# Shaping a minibinder for FlhB

This site on the flagellar biosynthetic protein FlhB from Methylobacterium poses a mixed chemical problem. Greasy helical side chains lie beside charged residues and loop backbone, so a partner must cover the former without leaving the latter short of polar partners.

Target sequence: MILANPTHYAIALRYDQGENDAPMVLAKGKDLIALRIREIAEKHRIEVVIDKALTRAMYDHVEVDRAIPAEFYRAVANLLVYVITRKGR

Starting 89-residue minibinder: SERAELLYQLLRLLILELAAEKIREKLRAERKDEEDEEDLGNPDVSGFDISELDKNDVVNEVREFVKENGLSEEYFEMMKPMIEELYSQ

Every structure and binding outcome here is computed, not measured. Each mutant is made from, and compared with, the working design, meaning the best so far. FlhB residues are marked "target"; all others belong to the binder.

## L to Y at position 6, L to V at 16, Y to P at 75

Problem: Do these changes make the binder stick better?

Solution: No, predicted binding stays roughly where it was. Y6 keeps target I84 and adds target V83 and K87, while V16 adds target D21. P75 loses the tyrosine's contact with target I84, so gains and losses may cancel.

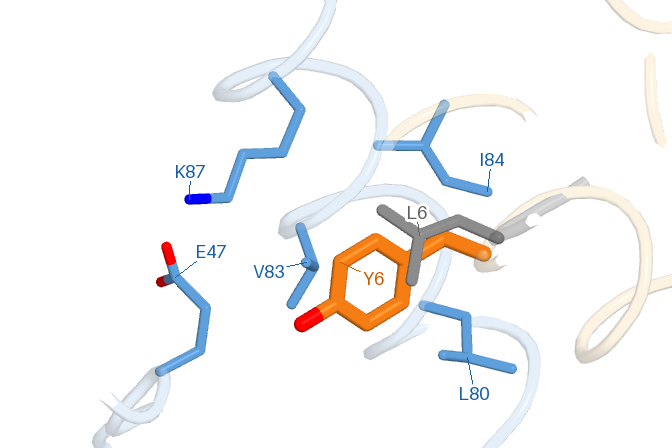
L to Y at position 6 near target V83, I84 and K87, with the old side chain gray, the new orange and the target blue. These views use one predicted model apiece and draw its polar contacts as dashes; the discussion ignores those that don't recur across predictions.

## Q to N at position 9

Problem: Is this change deleterious to binding?

Solution: No, it is predicted to be neutral, and Q9 stays. Both amides rest against target Y15, suggesting that the extra length matters little.

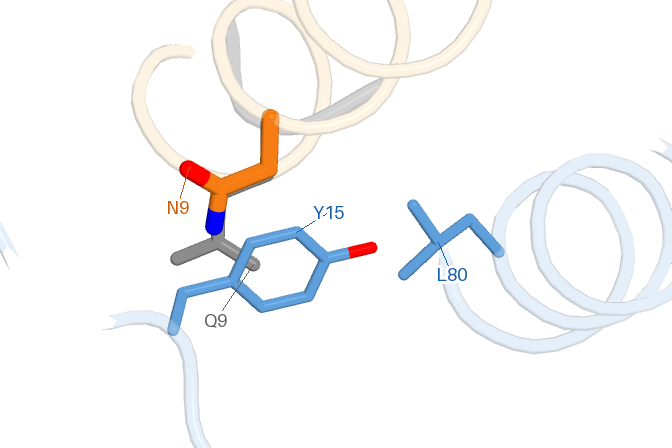
Q to N at position 9, with target Y15 and L80.

## G to L at position 41

Problem: Would this mutant bind more weakly or more strongly?

Solution: More strongly, the prediction says, and L41 joins the working design. Glycine in helix 2 only grazes target A70 and E71. Leucine lies against target E71, plausibly covering the glutamate's hydrocarbon stem.

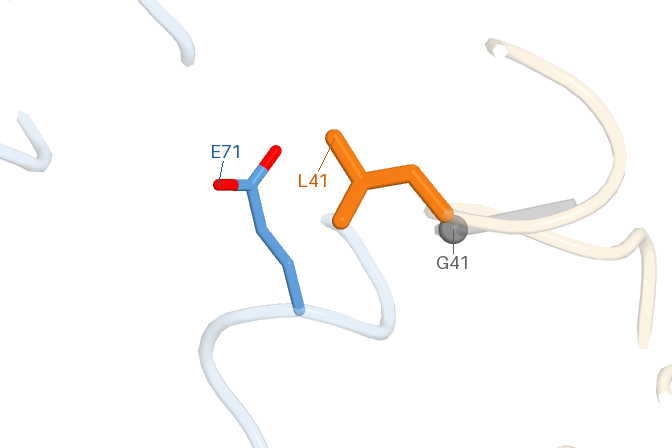
G to L at position 41, with target E71.

## L to P at position 6, L to F at 13, R to K at 24

Problem: How does predicted affinity respond?

Solution: It falls sharply, and no reliable complex emerges. Proline may disrupt helix 1 where L6 meets target I84, and phenylalanine may crowd L13's niche among target P23, Y73, V76 and A77. R24 is peripheral, but no change is tested separately.

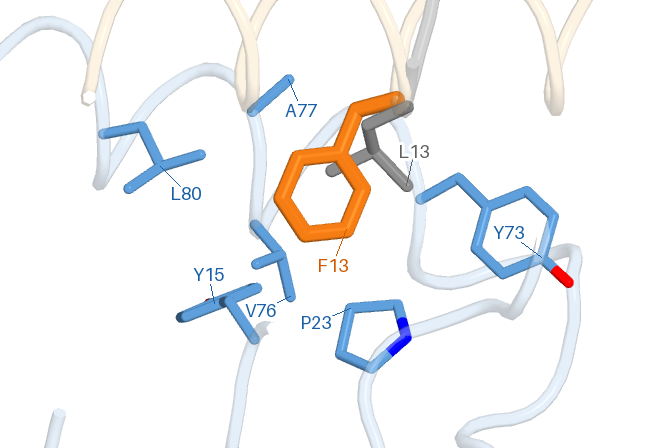
L to F at position 13, with target P23, Y73, V76 and A77.

## L to R at position 41, G to F at 47, N to W at 69

Problem: Will the target be bound less tightly?

Solution: Yes, far less tightly in the prediction, with no dependable placement. Arginine replaces the leucine against target E71, and bulky tryptophan replaces the asparagine against target V81. G47 has no stable contact, but its loop may need glycine's flexibility. Any of these could contribute.

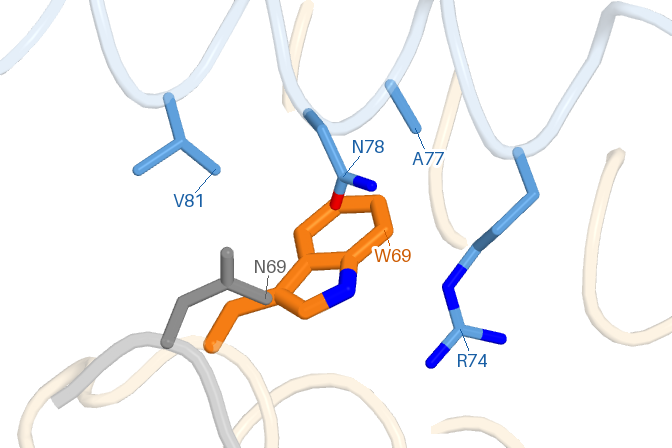
N to W at position 69, overlaid on the earlier design's pose, with target R74, N78 and V81.

## E to I at position 2, L to I at 16, A to L at 20

Problem: Does this combination improve binding?

Solution: No, predicted binding is much worse, and the pose is uncertain. E2's salt bridge to target K87 becomes impossible. Isoleucine may fit L16's place beside target A22 and Y73 poorly, or L20 may crowd target A70.

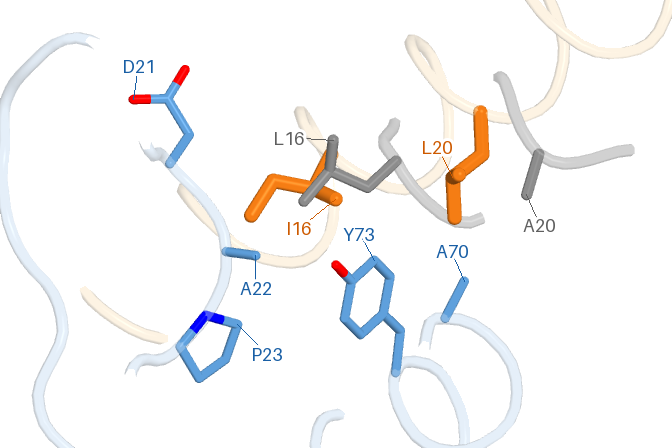
L to I at position 16 and A to L at 20, with target A22, A70 and Y73.

## E to Y at position 2

Problem: Does this change harm binding?

Solution: No, its computed effect is neutral, and it is not adopted. Tyrosine gives up the salt bridge to target K87 and merely brushes target E47 and V83, so that bridge appears dispensable.

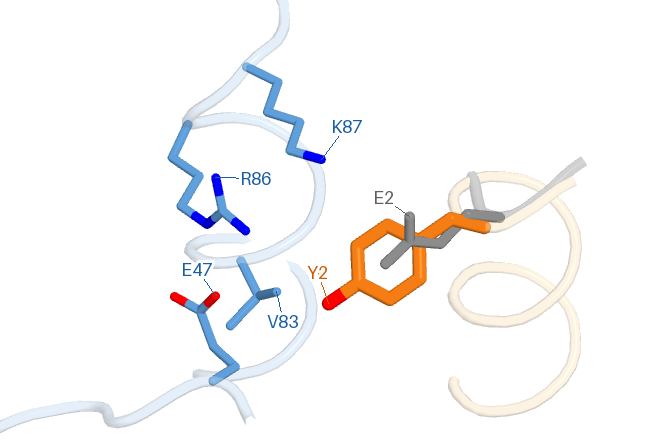
E to Y at position 2, with target E47, V83 and K87.

## R to E at position 3, L to F at 13, L to R at 71

Problem: Is this mutant likely to bind more weakly or more strongly?

Solution: Far more weakly, by prediction, with no trustworthy pose. The changes reverse a charge beside target G88 and R89 and put charge where L71 meets hydrophobic target V81. F13 again accompanies a large loss, which is suspicious but inconclusive.

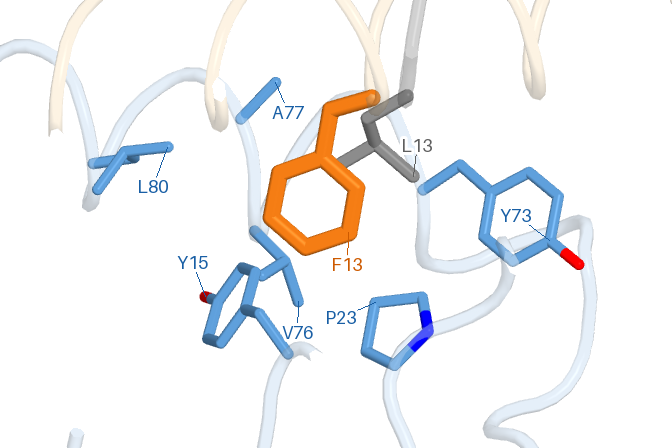
L to F at position 13, with target P23, Y73 and V76.

## L to I at position 10, E to H at 61, L to K at 86

Problem: What happens to predicted affinity?

Solution: It rises, and all three changes are carried forward. I10 keeps target L80 but trades target A77 and I84 for target V81, perhaps fitting this greasy patch better. H61 replaces a salt bridge to target R74 with a hydrogen bond, while position 86 stays out of steady contact. Unchanged R12 gains hydrogen bonds to the backbone of target D16 and D21. No single change can claim the credit.

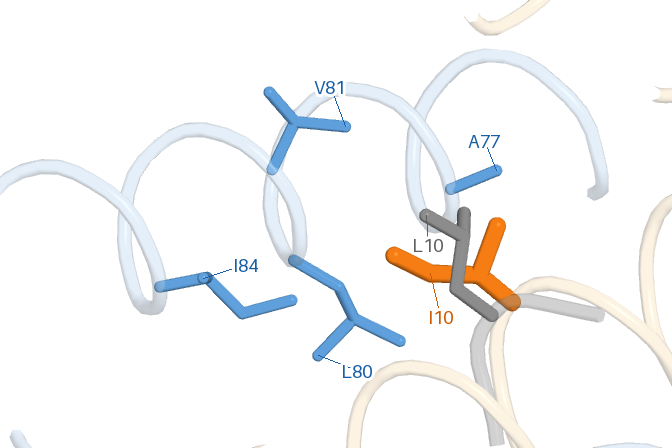
L to I at position 10, with target A77, L80, V81 and I84.

## R to K at position 12, K to G at 32, K to M at 86

Problem: Will these changes loosen binding?

Solution: No, modelled binding is about equally tight, and the working design stands. K12 bonds to the backbone of target D16 but not target D21, hinting that the second bond is optional. Positions 32 and 86 make no lasting contact either way.

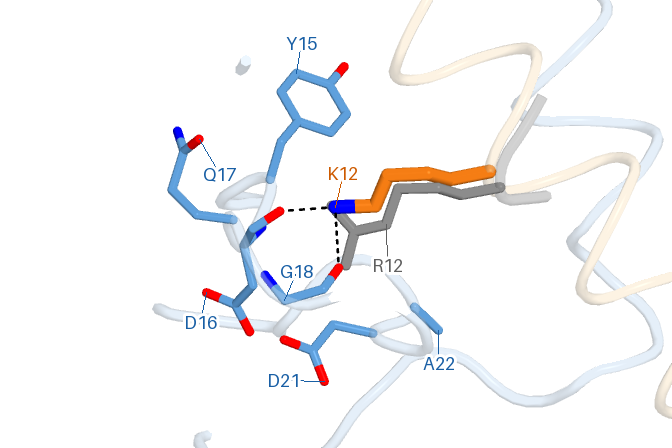
R to K at position 12, with target D16 and D21.

## Y to E at position 75

Problem: Does this change help the binder stick?

Solution: No, predicted binding hardly moves. Y75 in helix 4 leans on target I84, whereas glutamate only skims it. The ring seems to contribute little, though it stays.

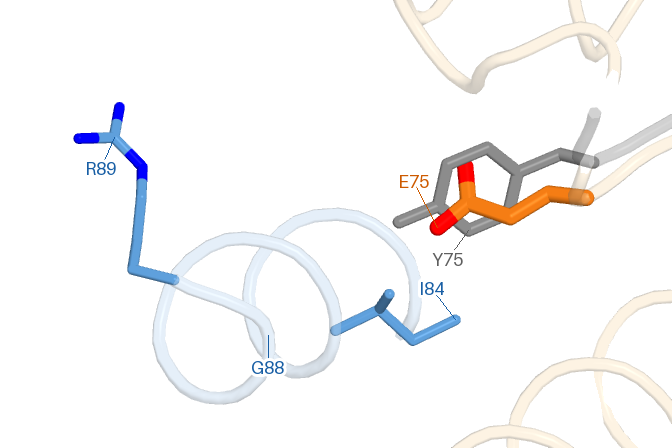
Y to E at position 75, with target I84 and R89.

## R to W at position 3

Problem: Is this change detrimental?

Solution: No, it is computed to be neutral, and R3 stays. Tryptophan keeps target I84 and adds target R89, which also gains contact with Y75 and a salt bridge to E74. Extra contacts at the target's tail apparently bring little.

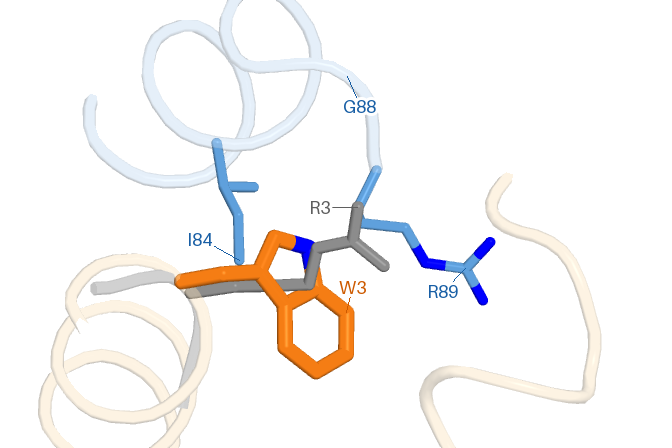
R to W at position 3, with target I84, G88 and R89.

## L to V at position 14, R to Q at 24, N to Q at 42

Problem: Would binding be weaker or stronger?

Solution: Weaker, according to the prediction. Loop residue N42 nestles against target P69 and hydrogen-bonds to the backbone of target A70 and E71 and to the latter's side chain. Q42 loses all this, and L41 slips off target E71. Positions 14 and 24 are marginal contacts, so the longer amide is the likeliest cause, though unproven.

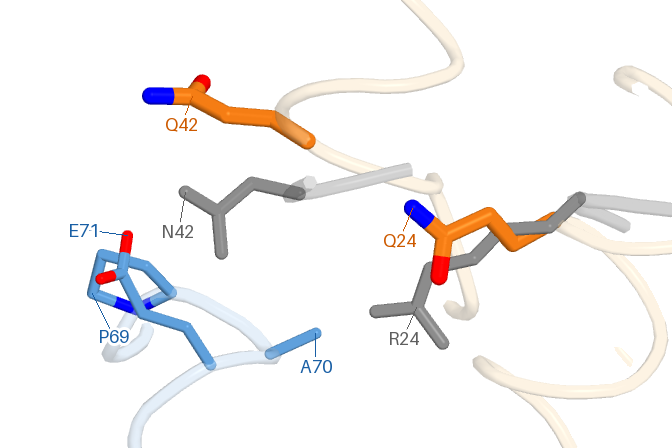
N to Q at position 42 and R to Q at 24, with target P69, A70 and E71.

## R to E at position 3, I to L at 10, L to D at 41

Problem: What is the effect on predicted affinity?

Solution: It falls. E3 largely loses target I84, and L10 trades target V81 for target A77. D41 gives up leucine's packing against target E71 and may repel that like charge. The individual effects remain unresolved.

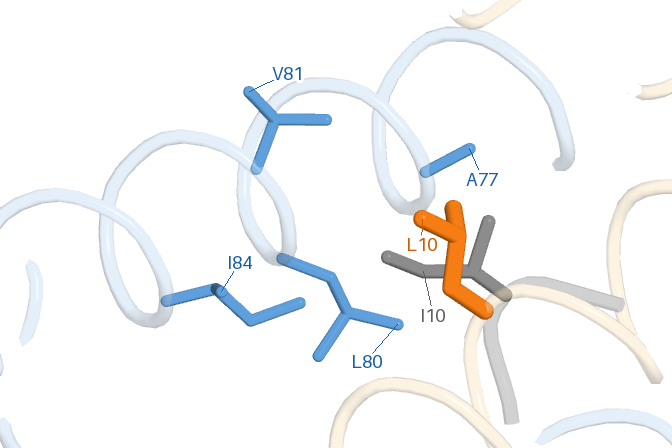
I to L at position 10, with target A77, L80 and V81.

## E to Y at position 2, Q to N at 9, D to G at 33

Problem: Will the target be held less tightly?

Solution: No, it is predicted to be held more tightly, and all three changes are kept. Y2 drops the bridge to target K87, N9 still meets target Y15, and loop position 33 has no steady contact. E17 regains target Y73 while R12 loses target D21. Y2 and N9 are each neutral on earlier designs, and the contacts do not clearly explain this gain.

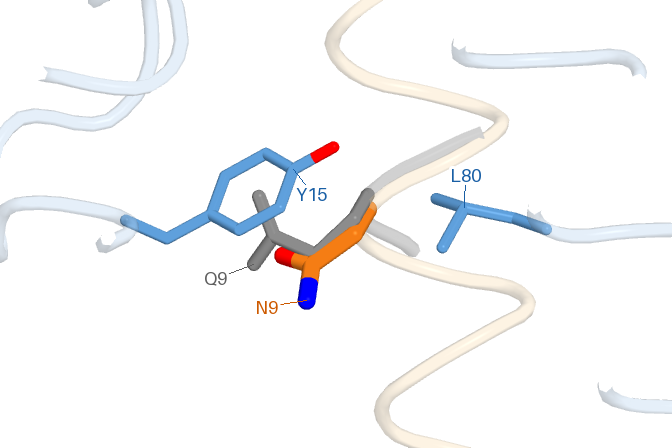
Q to N at position 9, with target Y15 and L80.

## E to V at position 35

Problem: Does this change strengthen binding?

Solution: No, predicted binding stays about level, and E35 remains. Neither side chain at this loop position steadily touches the target.

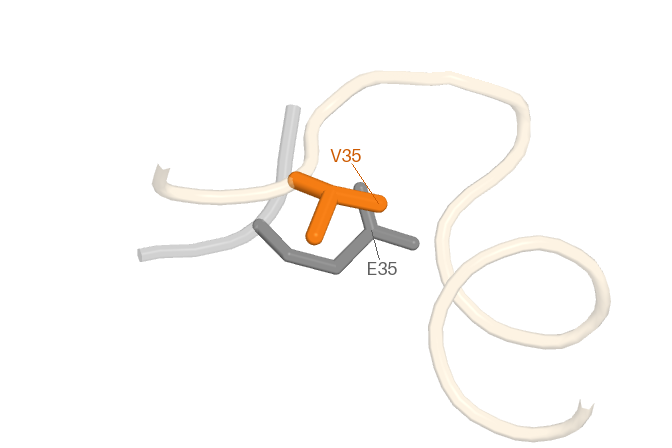
E to V at position 35, with no target residue close enough to draw.

## What this target wants from a binder

The best design overall is predicted to bind far better than the start, with a confidently modelled interface. It carries Y2, N9, I10, G33, L41, H61 and K86.

Final sequence: SYRAELLYNILRLLILELAAEKIREKLRAERKGEEDEEDLLNPDVSGFDISELDKNDVVNHVREFVKENGLSEEYFEMMKPMIEEKYSQ

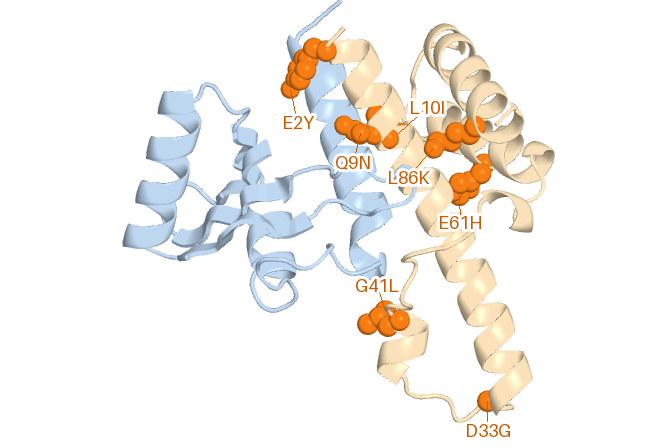
The final complex, with the target pale blue, the binder pale orange and changed side chains as orange spheres.

The predictions favor an aliphatic face on helix 1: L6 and L7 against target I84, I10 against target L80 and V81, and L13 and L16 around target Y73. F65, N69 and L71 also cover target V81. Around this core, acidic E17 and E68 pair with target R74, and R12 donates a hydrogen bond to the backbone of target D16.

Beside target E71, the predictions favor leucine at 41, the only gain traced to a single change, and a short amide at 42. Positions 2, 3, 9, 35 and 75 tolerate the single changes tried.

The warnings are less certain because they come from combined changes. They argue against proline in helix 1, aromatic bulk at 13 or 69, charge at 41 or 71, and a longer amide at 42.